Engineer: A methionine sits amid the helical site on our target, an archaeal DUF47 domain-containing protein.

The target sequence is: MELTKKFREYISLYANGNLEEASKCYEEIFKLEREADDEKERIISEVSRGPFHPLDREDIIRLVLSMDDIAANLKSASRKLLYSNPSEAPDEVKKGLIELTKLLEEIVSRLGETLDALISGSKETLKLADLVERKEEEIDEFRHELIAKILEWGDSAKRLSRVLIVKEAVENIEAASDKAEDVADVIRSIVAVGPL

The starting minibinder is: MKLTKKQRIARNRKRFEGSLKAVRDGDPDAFSAVLEEAQKQDGPSAFSVYMLKHAGKSPLIRLLIVAAQYFRSFFQDDDDN

Computed backbone of the complex, before any changes:
Amino acid sequence: MELTKKFREYISLYANGNLEEASKCYEEIFKLEREADDEKERIISEVSRGPFHPLDREDIIRLVLSMDDIAANLKSASRKLLYSNPSEAPDEVKKGLIELTKLLEEIVSRLGETLDALISGSKETLKLADLVERKEEEIDEFRHELIAKILEWGDSAKRLSRVLIVKEAVENIEAASDKAEDVADVIRSIVAVGPL
Amino acid sequence: MKLTKKQRIARNRKRFEGSLKAVRDGDPDAFSAVLEEAQKQDGPSAFSVYMLKHAGKSPLIRLLIVAAQYFRSFFQDDDDN
């Protein structure tokens, strides 16, 4: 039960023209995102009412809100791509979606390592958080290159609306990686304050 | 051994509810009991051992464990084959 692997499966199906199967995969992403949102609300509700230091409460809320925003952006990207037809997109754009999704899986994996390091009190926590930031910079640079290809497609496309919705989906994927960096920033803040 | 997708969701929700209740009550023994039961069901892993080792240290660490459980439930592959 894993959103980033389902999103990779979705992108592969989409890029290979399997739009009906991509739509079924979107339904699974939608359900997972709803579950993530529900659990986020429970955590926030209990943390808000619990006997915690206000700074600790705030840090946990920020962590969980930013983690949930990863899920929300992946759902939005997968829904938006269904408004397009992959046969209308150039191969370079579809290959770019696959690569961007691979980079997203990498930043999410690194973030998991960083969170594990924080809990165990590892001296490597800040270095792992720095690696999340560097991966987000790599993703943002790749996004700029992909946007350039999408704009070139838009100059010759018969259906500009299809170009725009694919661009918006790319922006959602990058926004998911930006939220992963936001989680790493909260981790840095927790380490800097020194309660662990 | 093989929980259906719906059974895994219900199990995870019950674990989250137990962990959150223990955190809210300020009851580190109840929190550790939820983690121990999950470890019995899933088998030990390096991370589950670390969670149990650290769960008693502070309320913040227990909250971080809850956040990590959330992250693992939705963004990491924890399905057994």
């Amino acid at each position: 039960m894993e959103l980033t692997k389902k999103f990779r499966e979705y992108i592969s199906l989409y890029a290979n023209g399997n739009l009906e199967e991509a739509s079924k995969c979107y339904e699974e992403i939608f359900k997972l995102e709803r579950e993530a949102d529900d659990e986020k609300e429970r955590i926030i509700s209990e943390v808000s009412r619990g006997p915690f230091h206000p700074l600790d409460r705030e840090d946990i809320i920020r962590l969980v809100l930013s983690m949930d925003d990863i899920a929300a952006n992946l759902k939005s990207a997968s829904r938006k791509l269904l408004y397009s037809n992959p046969s209308e997109a150039p191969d370079e754009v579809k290959k770019g979606l696959i690569e961007l999704t691979k980079l997203l899986e990498e930043i999410v994996s690194r973030l998991g390592e960083t969170l594990d390091a924080l809990i165990s009190g590892s001296k490597e926590t800040l270095k792992l958080a720095d690696l999340v930031e560097r991966k987000e910079e790599e993703i943002d640079e790749f996004r700029h290159e992909l946007i350039a290809k999408i704009l070139e497609w838009g100059d010759s496309a018969k259906r500009l609306s299809r170009v725009l919705i694919v661009k918006e989906a790319v922006e959602n994927i990058e926004a998911a990686s930006d939220k992963a960096e936001d989680v790493a920033d909260v981790i840095r803040s927790i380490v800097a304050v020194g309660p662990l | 051994m093989k929980l259906t997708k719906k059974q895994r969701i219900a199990r995870n929700r019950k674990r989250f509810e137990g962990s959150l209740k223990a955190v809210r009550d300020g009851d580190p023994d109840a929190f550790s009991a939820v983690l121990e039961e999950a470890q019995k069901q899933d088998g030990p892993s390096a991370f589950s051992v670390y969670m149990l080792k650290h769960a008693g240290k502070s309320p913040l660490i227990r909250l971080l464990i809850v956040a990590a459980q959330y992250f693992r439930s939705f963004f990491q592959d924890d399905d057994d084959n």

What does L64I with Y70I do?

Analyst: All structures and binding outcomes here are computed, not measured. This pair is strongly disfavored by the calculation. Originally, binder Tyr70 lies against target Met67, Ile43 and their neighbors, hydrogen-bonding to Asp68 and the Ala36 backbone, while binder Leu64 meets target Ile60, Leu118 and Ile119. The new design cannot be placed reliably. Losing the ring and hydroxyl may matter, but either substitution could be responsible.

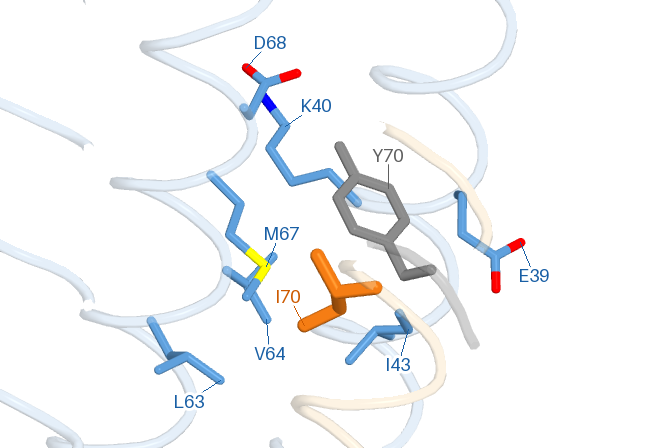
Y70I, with the old side chain gray, the new one orange, and target residues including Ile43, Met67 and Asp68 blue. The close-ups each come from a single predicted structure, whose polar contacts are dashed; only those that persist from model to model count as bonds in the text.

Engineer: What about I61L on the starting design?

Analyst: Computed binding is essentially unchanged, so the start remains the baseline. Leucine keeps isoleucine's contact with target Leu196 and adds Ile119, suggesting that either hydrophobic shape serves.

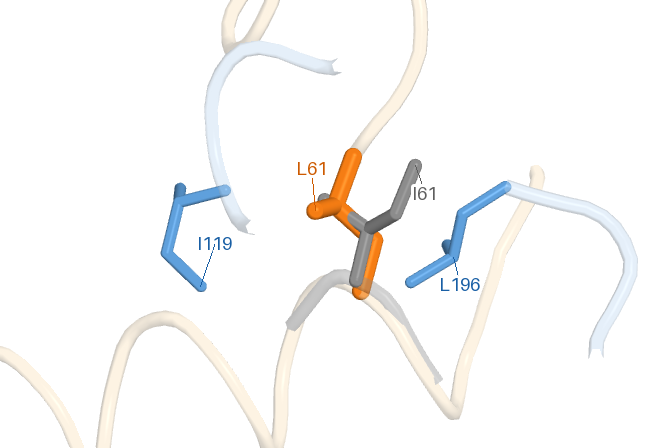
I61L beside target Ile119 and Leu196.

Engineer: And S73L, in the binder's fourth helix?

Analyst: It is computed to be favorable and joins the baseline. Serine only grazes target Met1, and leucine has no consistent partner, so direct contacts don't explain the gain. Leucine's greater helix preference might help.

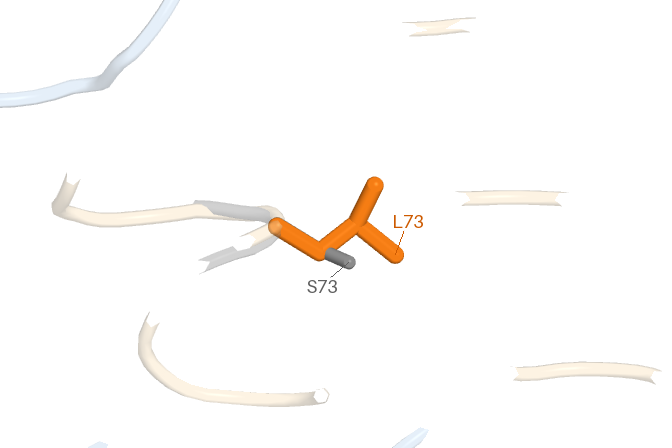
S73L, with no target residue near enough to draw.

Engineer: How does E17N fare in the first helix?

Analyst: The calculation is indifferent, and the baseline stays. Binder Glu17 forms a salt bridge with target Arg42 but sits near the negative Glu39. Asparagine hydrogen-bonds to Arg42 instead, so losing both attraction and repulsion may even out.

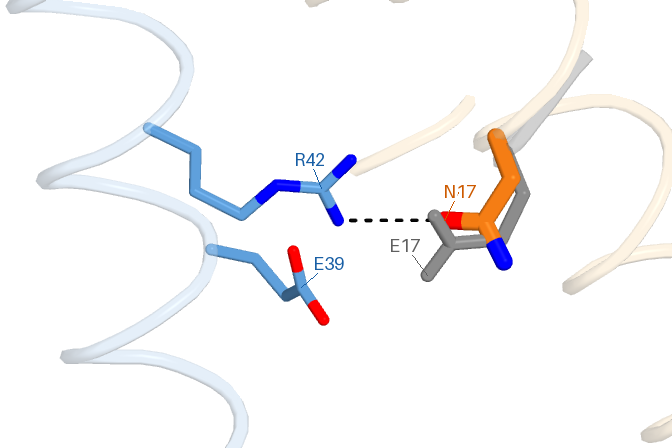
E17N near target Glu39 and Arg42.

Engineer: What happens with F75Y?

Analyst: Computed binding holds level, so Phe75 stays in the fourth helix. Both rings touch target Leu3, Met67, Ile70 and Ala71. Tyrosine also hydrogen-bonds to the backbone of Met67 and Ala71, perhaps just repaying the cost of burying its hydroxyl.

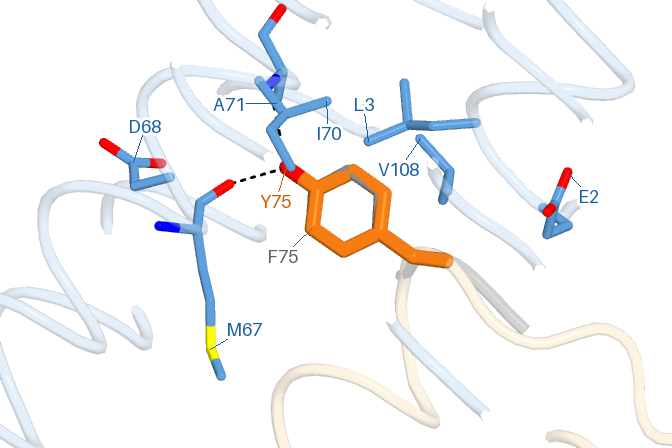
F75Y among target residues including Leu3, Met67, Ile70 and Ala71.

Engineer: And Y50F, in the third helix?

Analyst: Computed binding goes up, making this the baseline. Tyrosine rests on target Ile119, Ser120 and Gly121, whereas phenylalanine meets Pro195 and Leu196. Binder Ala68 also gains target Ile119. Without its hydroxyl, the ring plausibly suits these nonpolar surroundings better.

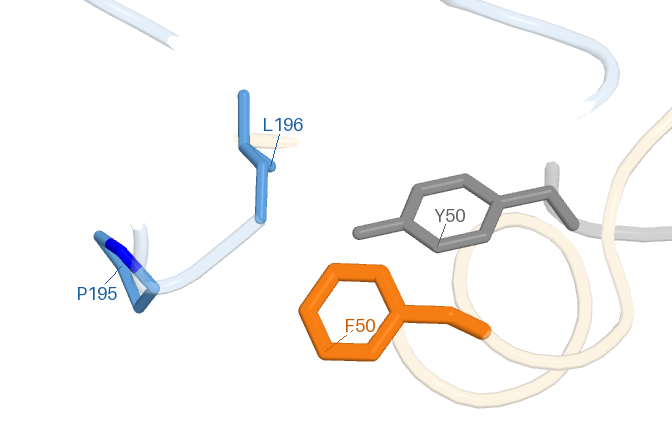
Y50F near target Pro195 and Leu196, with the old binder laid onto the new pose.

Engineer: What does F74G do?

Analyst: It is expected to reduce affinity sharply. In the fourth helix, Phe74 covers target Glu35, Ala36 and Glu39. Glycine keeps the backbone hydrogen bond to target Leu3 but loses that packing, so the bond alone appears insufficient. Glycine may also loosen the helix.

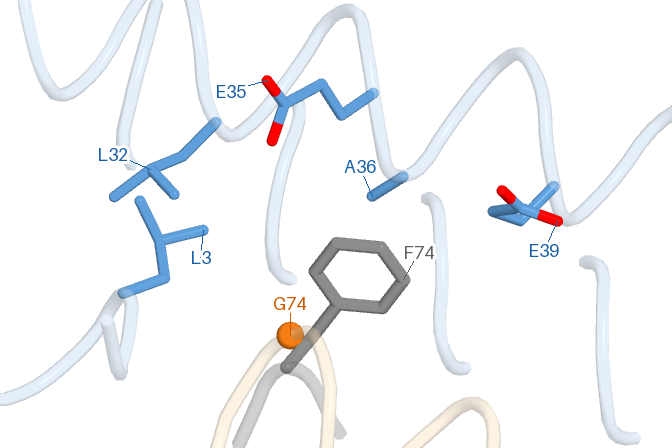
F74G beside target Leu3, Leu32, Glu35, Ala36 and Glu39.

Engineer: How about I9F together with P59Q?

Analyst: The calculation disfavors that design. In the first helix, Ile9 only brushes target Met1, while phenylalanine reaches Leu32. In the fourth, Pro59 rests against target Phe52, and glutamine has no lasting contact. That loss could outweigh the gain, but the substitutions aren't separated.

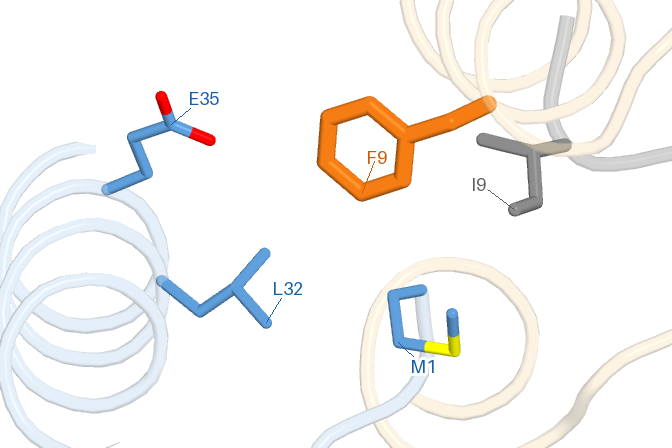
I9F near target Met1, Leu32 and Glu35.

Engineer: And F74D?

Analyst: Computed binding drops steeply, and no dependable bound arrangement emerges. Aspartate would put a negative charge where the ring lies against target Glu35 and Glu39. Together with glycine's result, this suggests a need for nonpolar bulk here.

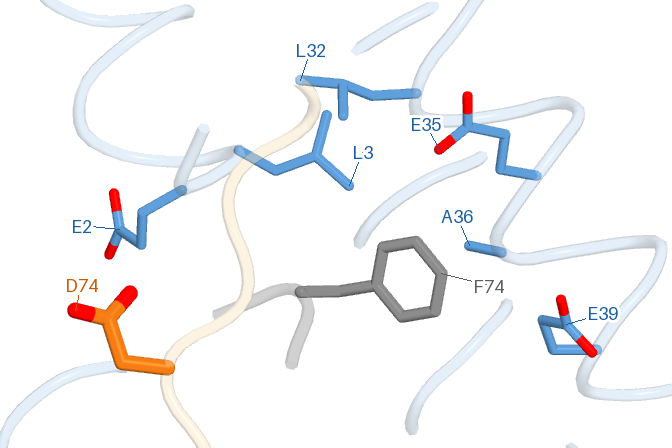
F74D laid onto the earlier design's pose, near target residues including Glu35, Ala36 and Glu39.

Engineer: What comes of R13Y with L60H?

Analyst: The pair is computed to be highly unfavorable. Binder Arg13, in the first helix, forms salt bridges with target Glu35 and Glu39, while tyrosine finds no stable partner. Binder Leu60 touches target Phe52 and Asp56, whereas histidine meets Asp56, Asp59 and Ile190. Lost charge pairing, altered packing or both could be responsible.

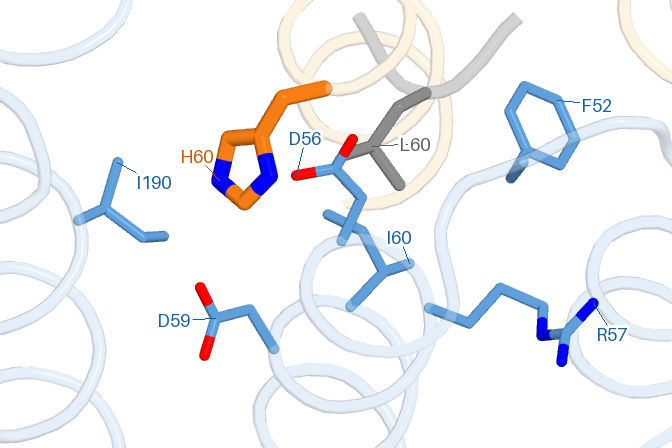
L60H among target residues including Phe52, Asp56, Asp59 and Ile190.

Engineer: What if E17N is combined with F47A?

Analyst: That design is expected to enhance affinity, and both substitutions enter the baseline. Asn17 again trades the salt bridge with target Arg42 for a hydrogen bond. In the third helix, Phe47 touches target Ile119, while alanine touches Ser120. Binder Leu20, Leu63 and Tyr70 gain packing on target Ile43, Ile60 and Val64, respectively, though Tyr70 loses its bond to Asp68. The smaller residue may let the helices settle, but F47A never appears alone, and E17N's neutral result comes from an earlier baseline.

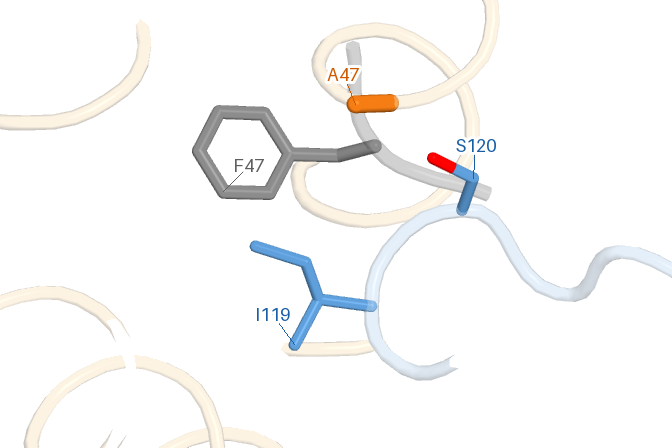
F47A beside target Ile119 and Ser120.

Engineer: How do L64W and F71M do together?

Analyst: Computed binding goes down a long way. In the fourth helix, tryptophan keeps Leu64's contacts with target Leu118 and Ile190 but exchanges Ile60 for Pro195. Methionine keeps Phe71's target partners, Met67, Leu111, Gly112 and Leu115, and adds Val108. Binder Leu60, Tyr70 and Phe75 each lose some packing, so the pair may disturb its neighbors' fit.

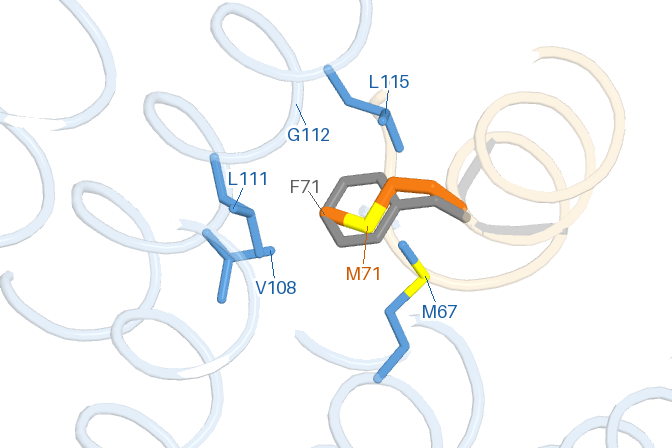
F71M among target Met67, Val108, Leu111, Gly112 and Leu115.

Engineer: And R24A with Y70I?

Analyst: The calculation heavily disfavors it and gives no trustworthy placement. In the baseline, binder Arg24 leans on target Glu46, and binder Tyr70 spans target residues including Ala36, Ile43 and Met67. Both designs containing Y70I lose a defined pose, which points toward that tyrosine without isolating it.

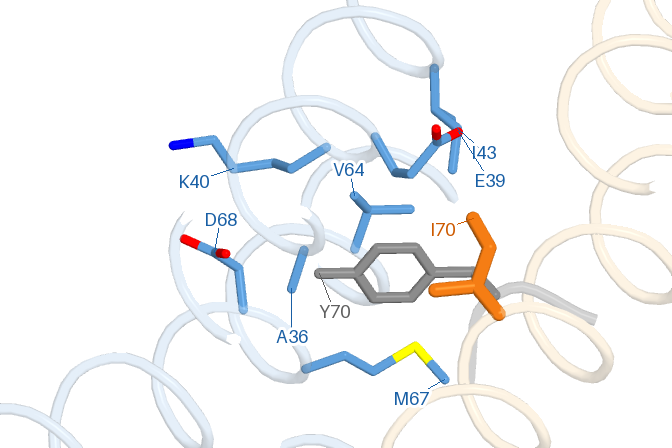
Y70I among target residues including Ala36, Ile43, Val64 and Met67.

Engineer: What does F71V do alone?

Analyst: It is expected to reduce affinity. Valine still touches target Met67 and Leu115 but no longer reaches Leu111 or Gly112. It seems too short, and a new hydrogen bond from binder Gln76 to target Asp116 doesn't make up the difference.

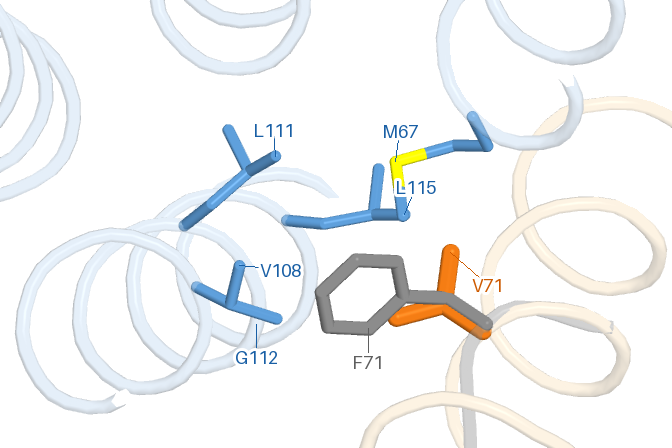
F71V beside target Met67, Val108, Leu111, Gly112 and Leu115.

Engineer: And V23F, in the first helix?

Analyst: This substitution is computed to be unfavorable. Phenylalanine keeps valine's contact with target Phe52 and adds Glu46, but binder Leu20, Leu64 and Phe75 lose target Ile43, Leu118 and Val108, respectively. The larger ring may nudge the binder out of position.

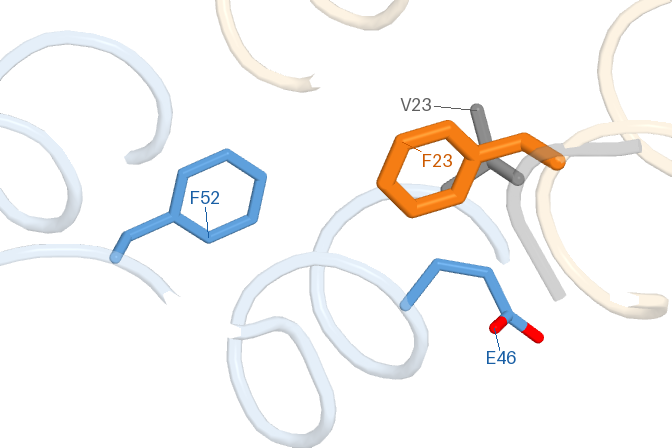
V23F beside target Glu46 and Phe52.

Engineer: Which design comes out best overall?

Analyst: The one carrying S73L, Y50F, E17N and F47A, whose computed binding is far above the start's.

Its sequence is: MKLTKKQRIARNRKRFNGSLKAVRDGDPDAFSAVLEEAQKQDGPSAASVFMLKHAGKSPLIRLLIVAAQYFRLFFQDDDDN

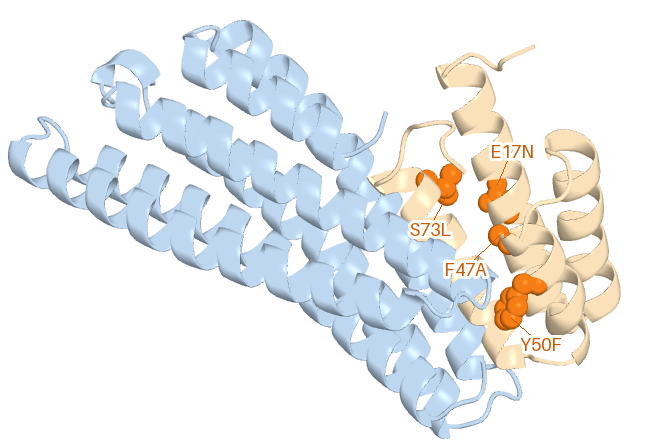
The whole final complex, with the target pale blue, the binder pale orange and the side chains that differ from the start as orange spheres.

Engineer: So what does this target want from a binder?

Analyst: The predictions favor a fourth helix presenting large aromatic side chains: Tyr70, Phe71 and either Phe75 or Tyr75 around target Met67, and Phe74 across target Glu35, Ala36 and Glu39. Single substitutions support the need for bulk at binder positions 71 and 74. The case for Tyr70, for leucines at 60 and 64, for Pro59 and for a positive Arg13 facing the target's glutamates rests on paired changes.

Around that core, the calculation prefers Leu73, Phe50, and a small Ala47 together with a neutral Asn17, and it accepts leucine or isoleucine at 61. It argues against glycine or a negative charge at 74, shrinking 71 to valine, and enlarging Val23 to phenylalanine, where a new contact comes with lost packing elsewhere.